Interviewer: A tyrosine on a loop of this target, a SET domain-containing protein, meets both ends of our 79-residue minibinder.

The target sequence is: MAASTSSNQLVSKHEFADVMENTVSGQKSLHANVHFNAEDVICSFDAELTLDHPTYATVQIDDHTHIILKPEFLLYVNHSCSPNVFFNTGSMQLIALTEIQPGDEIVFFYPSAEWDMERPFNCLCGSSNCLKQIKGAAYLPHTVIQQYHLTDFIRRKINNQK

The starting binder is: QPVDQVKETPAERAEYRAGVIRFVRENPGSSKRRQILRYLLSKNGLGEEQEEELARNLSDETFAPLEPWELYTLYRAAQ

How do they fit together?

Designer: All structures and outcomes here are computed predictions, and none is an experimental measurement. That tyrosine, target Y56, touches V3 and V6 in the binder's opening loop, and W69 and Y72 in its fifth helix. That helix also lies against target L49, L51, I68 and L75, while the binder's second helix reaches the strand around target T50.

Interviewer: What does the binder mutation V3->Y do?

Designer: It scores level with the starting design, which remains the incumbent, our best so far. Tyrosine keeps valine's contacts with target Y56 and L75, adds Y76 and hydrogen-bonds to the L75 backbone, with no evident benefit.

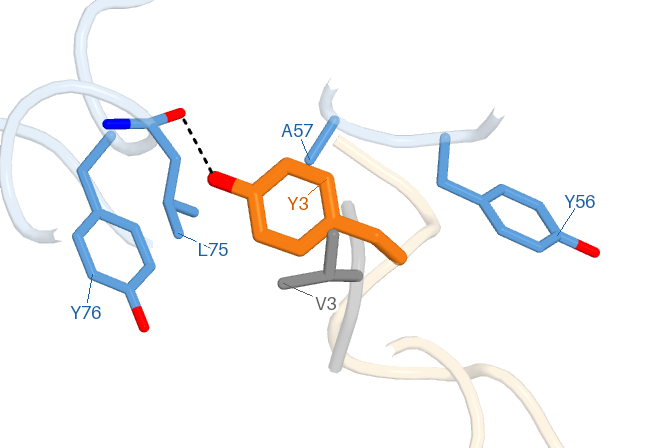
V3->Y beside target Y56, L75 and Y76, with the old side chain gray, the new one orange and target residues blue. Throughout, dashed lines are the polar contacts of just the one model drawn; the text follows the consensus of the predictions, so the two can differ.

Interviewer: And A77->F, in the fifth helix?

Designer: Another tie, so alanine stays. The ring extends contact from target L51 to L49 and T50, but binder Q35 and L74 lose contacts with that strand. The gains and losses may cancel.

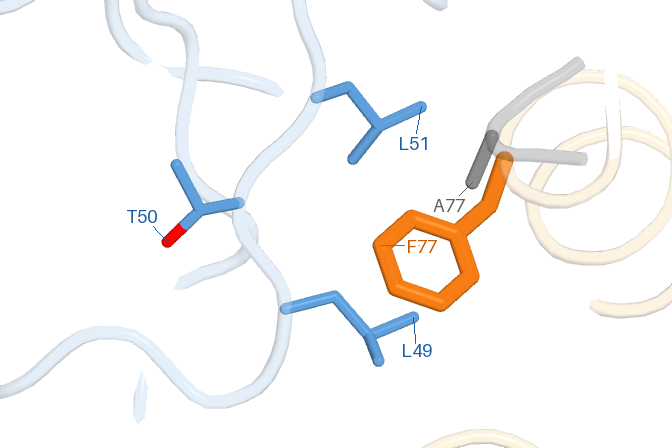
A77->F beside target L49, T50 and L51.

Interviewer: What about Q1->R/A77->L?

Designer: This variant scores above the incumbent and replaces it. Glutamine only grazed target F121, whereas arginine lies against L75 and Y110 and forms hydrogen bonds with A57, L75, N78 and Y110. Leucine, like alanine, touches target L51. Either mutation, or both, could be responsible.

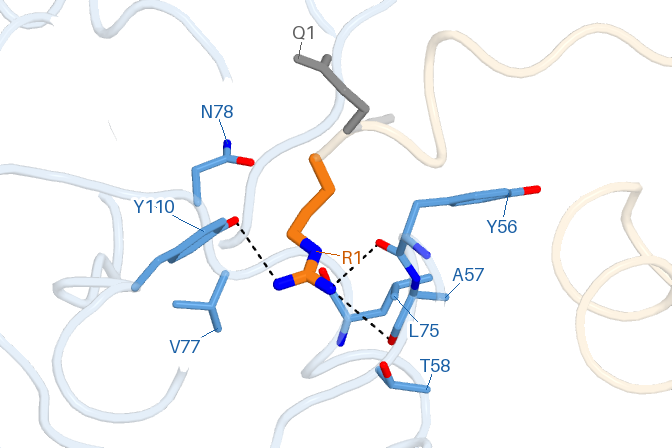
Q1->R among target A57, L75, N78 and Y110.

Interviewer: How does L77->Y fare?

Designer: It scores far below the incumbent. The side chain trades target L51 for L49, binder Q35 loses its hydrogen bond to the target's T50 backbone, and binder Y39 leaves target E48 and L49. The long, polar-tipped ring seems to disturb its neighbours.

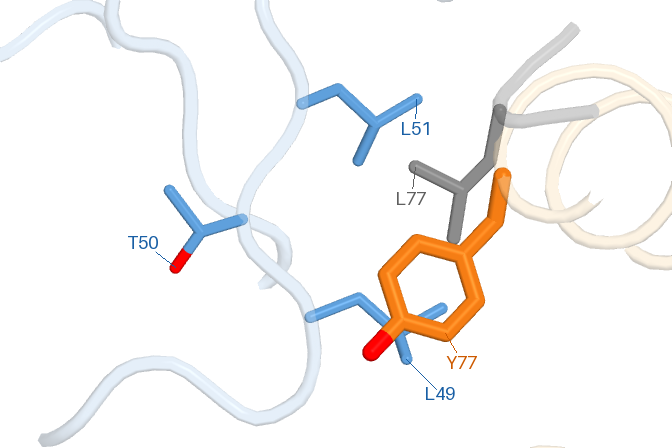
L77->Y beside target L49, T50 and L51.

Interviewer: And V6->I, in the opening loop?

Designer: It scores about the same, and valine is kept. Both branched side chains rest against target Y56, and the extra carbon finds no new partner.

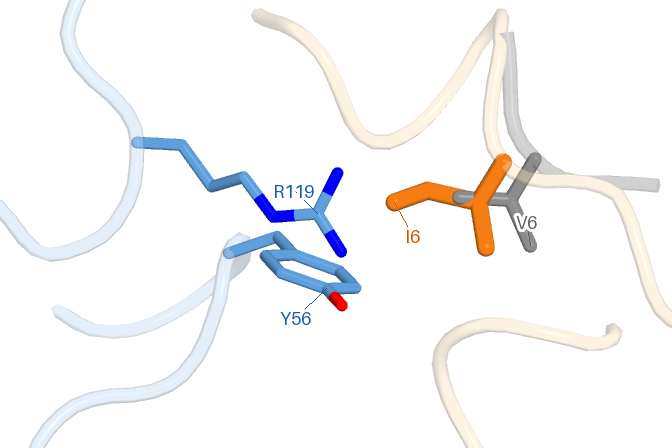
V6->I near target Y56 and R119.

Interviewer: What happens with K43->V, in the second helix?

Designer: The variant draws level, so lysine stays. A salt bridge to target E72 disappears and valine makes no lasting contact, while binder Y72 gains a hydrogen bond to target E118. The bridge may be worth little, or its loss may be offset.

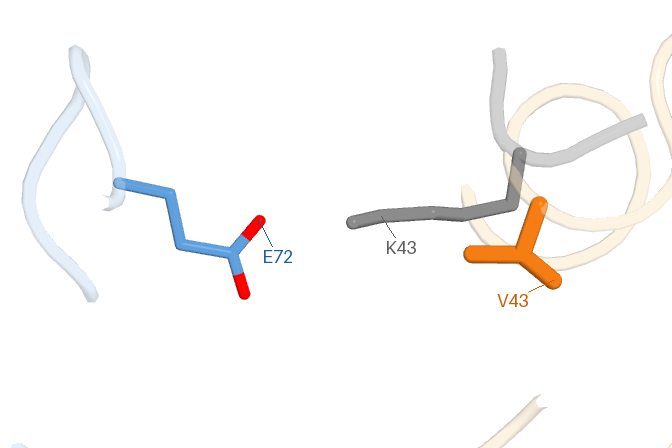
K43->V near target E72.

Interviewer: What of Y72->L/L74->F, both in the fifth helix?

Designer: Together they score far below the incumbent. Binder Y72 lay against target Y56, and binder L74 only brushed target L49. The variant cannot be placed reliably on the target, so there are no new contacts to interpret, and neither mutation can be blamed alone.

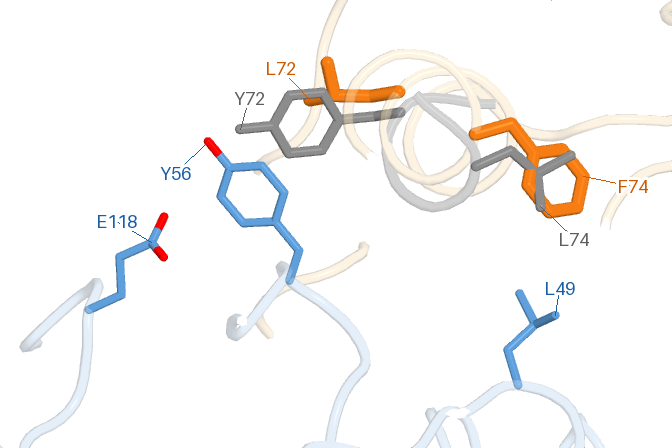
Y72->L/L74->F with target L49, Y56 and E118.

Interviewer: And W69->L, on the same helix?

Designer: That scores far below the incumbent too. Tryptophan spanned target A57, I68, E72 and L75, and with leucine the binder's placement becomes uncertain. The broad ring probably covers this largely nonpolar patch in a way leucine cannot.

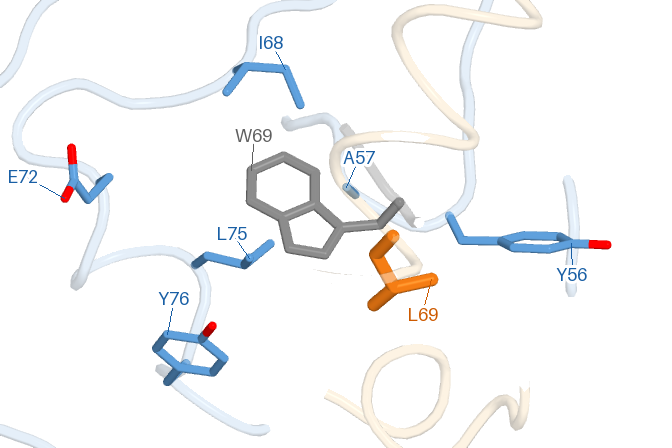
W69->L with target A57, I68, E72 and L75.

Interviewer: How about E70->R/L77->Q?

Designer: The pair scores below the incumbent. Arginine turns a like-charge encounter with target E72 into a salt bridge, and binder Y39 gains a hydrogen bond there. Glutamine still touches target L51 and bonds to the T50 backbone. These contacts don't explain the drop, though polar groups do pay a price for shedding water.

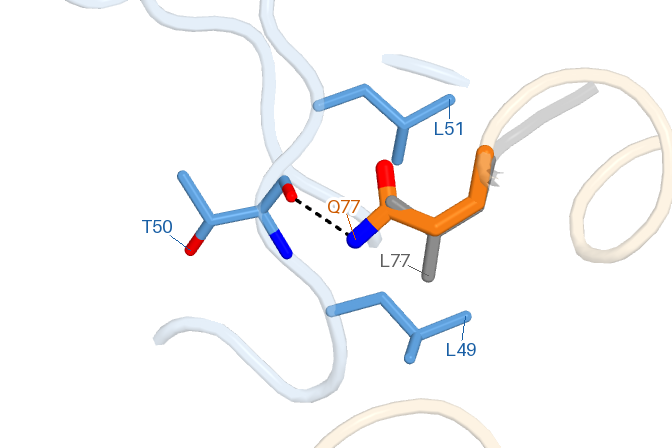
L77->Q beside target L49, T50 and L51.

Interviewer: What does R1->V/L77->F give?

Designer: A score far below the incumbent's. Valine gives up arginine's hydrogen bonds and only skims target Y56 and R119, while binder P2, V3 and D4 also lose contacts. Phenylalanine spreads from target L51 to L49 and T50. A loosened opening loop is a plausible cause, but the ring may contribute.

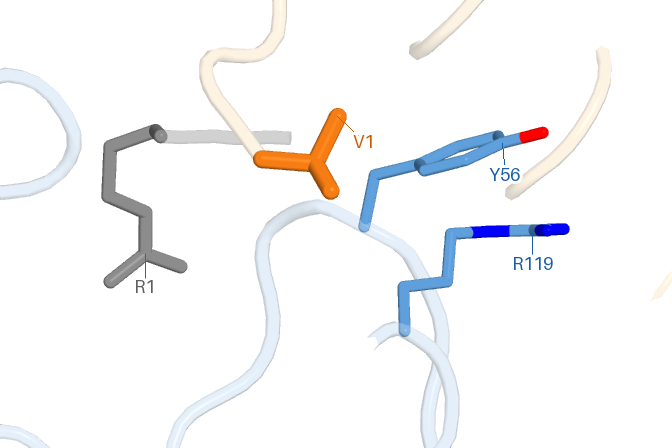
R1->V near target Y56 and R119, with the old binder laid onto the new pose.

Interviewer: And D4->S, in that loop?

Designer: It scores above the incumbent and is carried forward. Aspartate touched target Q27 and K28 and bonded to the K28 backbone. Serine stays against K28 and bonds to the G26 backbone. Binder Q5 now meets target Q27, and binder R1 gains a hydrogen bond to target T58 and a salt bridge with E114, although binder P2 leaves target Y56. A small, neutral residue may let the loop settle better.

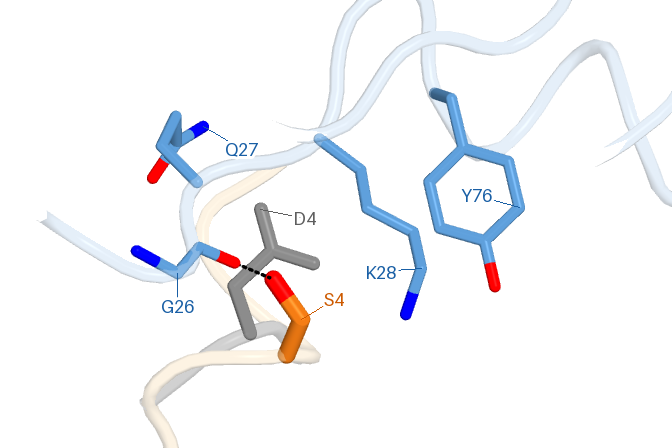
D4->S beside target G26, Q27 and K28.

Interviewer: Where does V6->M land?

Designer: Below the new incumbent. Methionine still touches target Y56, but binder W69 and Y72 both lose that contact, and the latter also stops resting against target E118. The longer chain may crowd the residues sharing the target's tyrosine.

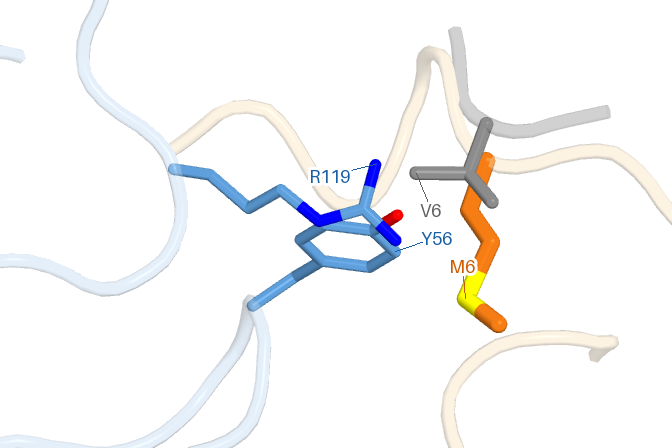
V6->M near target Y56 and R119.

Interviewer: What about R1->V alone?

Designer: It also scores below the incumbent. Valine touches target Y56 and Y110 and keeps a backbone hydrogen bond to Y110, but the links to Q27, T58, N78 and E114 are gone. Arginine's reach and charge appear to suit this polar site.

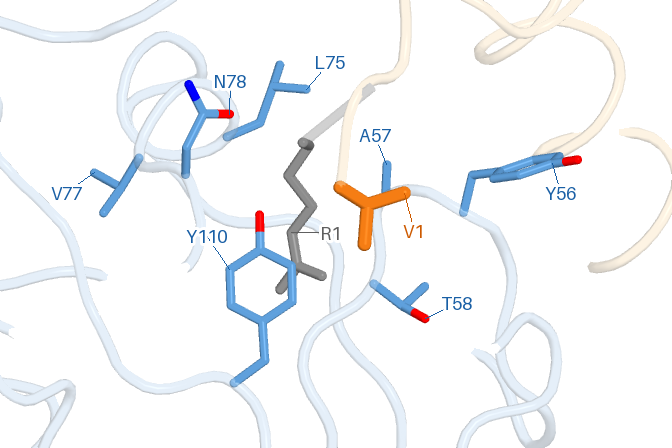
R1->V among target Y56, T58, N78 and Y110.

Interviewer: And V3->Q/W69->L?

Designer: This variant scores far below the incumbent. Glutamine exchanges valine's contacts with target Y56, A57, L75 and Y76 for a hydrogen bond to Y110. Leucine keeps target Y56 and A57 but misses I68, E72 and L75, and binder R1 loses its salt bridge. New contacts elsewhere evidently don't compensate. Since W69->L was costly alone, glutamine's share is unclear.

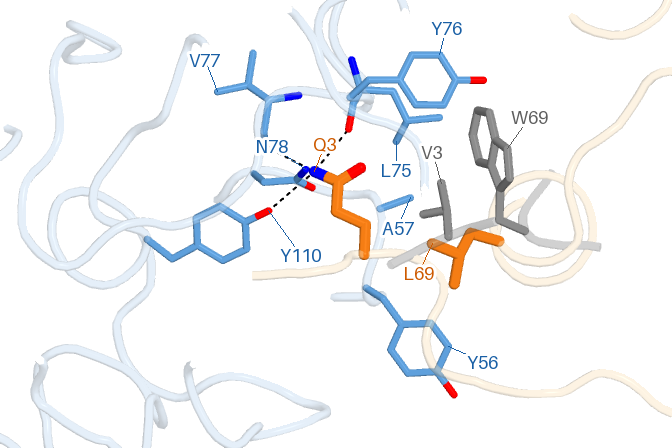
V3->Q/W69->L among target Y56, A57, L75, Y76 and Y110.

Interviewer: How does W69->Y/Y72->V compare?

Designer: Its score falls far below the incumbent's. Of tryptophan's partners, tyrosine retains only target A57 and L75. Valine holds no stable contact where binder Y72 met target T55, Y56 and E118, and binder R76 loses a hydrogen bond to target H53. Shrinking both side chains probably leaves too much uncovered, but their effects can't be separated.

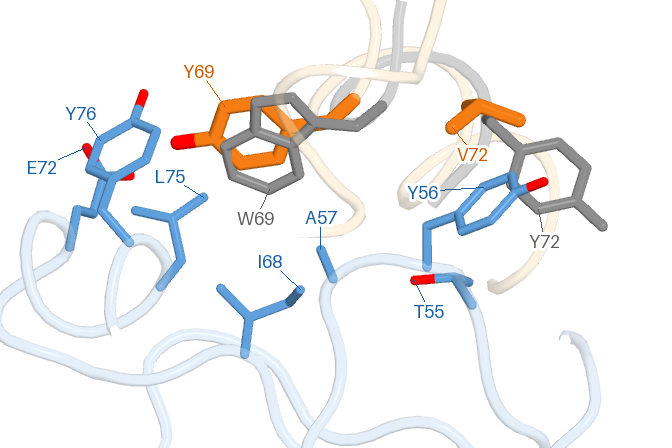
W69->Y/Y72->V with target T55, Y56, A57, I68 and L75.

Interviewer: What about T73->V, in the fifth helix?

Designer: It scores above the incumbent and takes its place. Both residues touch target L51 and I68. Valine has nearly threonine's shape, with a methyl replacing the hydroxyl, which likely suits those nonpolar neighbours better.

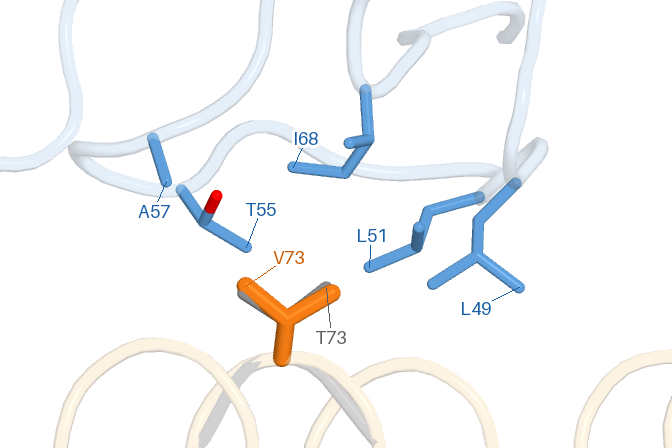
T73->V beside target L51 and I68.

Interviewer: And L77->A?

Designer: Returning to alanine scores below the incumbent, so leucine stays. Both touch target L51, but leucine presumably covers it more fully. A new backbone hydrogen bond between binder R1 and target L75 doesn't make up the difference.

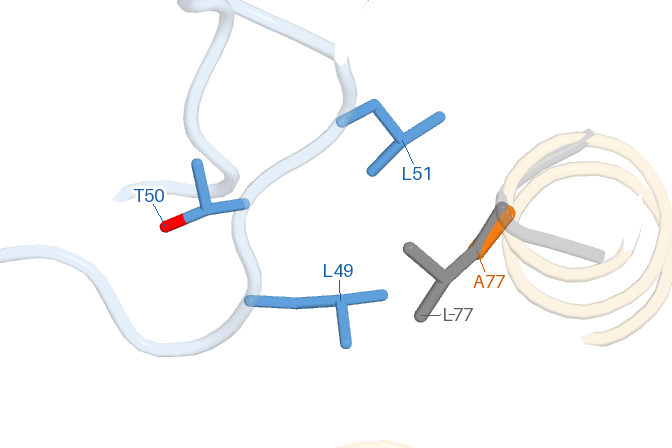
L77->A beside target L49, T50 and L51.

Interviewer: Which design is best overall?

Designer: The one carrying Q1->R/D4->S/T73->V/A77->L. It scores far above the start, and its interface is predicted with confidence.

Its sequence is: RPVSQVKETPAERAEYRAGVIRFVRENPGSSKRRQILRYLLSKNGLGEEQEEELARNLSDETFAPLEPWELYVLYRLAQ

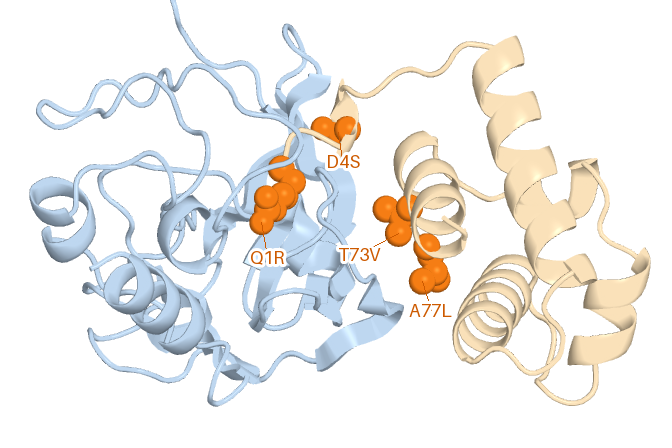
The final complex, with the target pale blue, the binder pale orange and side chains that differ from the start as orange spheres.

Interviewer: So what does this target want from a binder?

Designer: In the binder's opening loop, the predictions favor arginine at position 1, reaching target Y110 and E114, and a small, neutral serine at 4, beside target G26 and K28. Valine suffices at 3 and 6, around target Y56.

In the fifth helix, they favor tryptophan at 69, across target Y56, I68 and L75, with aliphatic valine at 73 and leucine at 77 against target L51. Binder Y72 looks worth keeping, though it is only changed alongside other mutations. Binder R76 bonds with target H53 and E118, but its importance is untested.

They argue against shrinking binder W69, and against valine at 1, methionine at 6, or tyrosine or alanine at 77. An added hydrogen bond or salt bridge is no guarantee of better predicted binding, so judge each mutation also by what it does to its neighbours.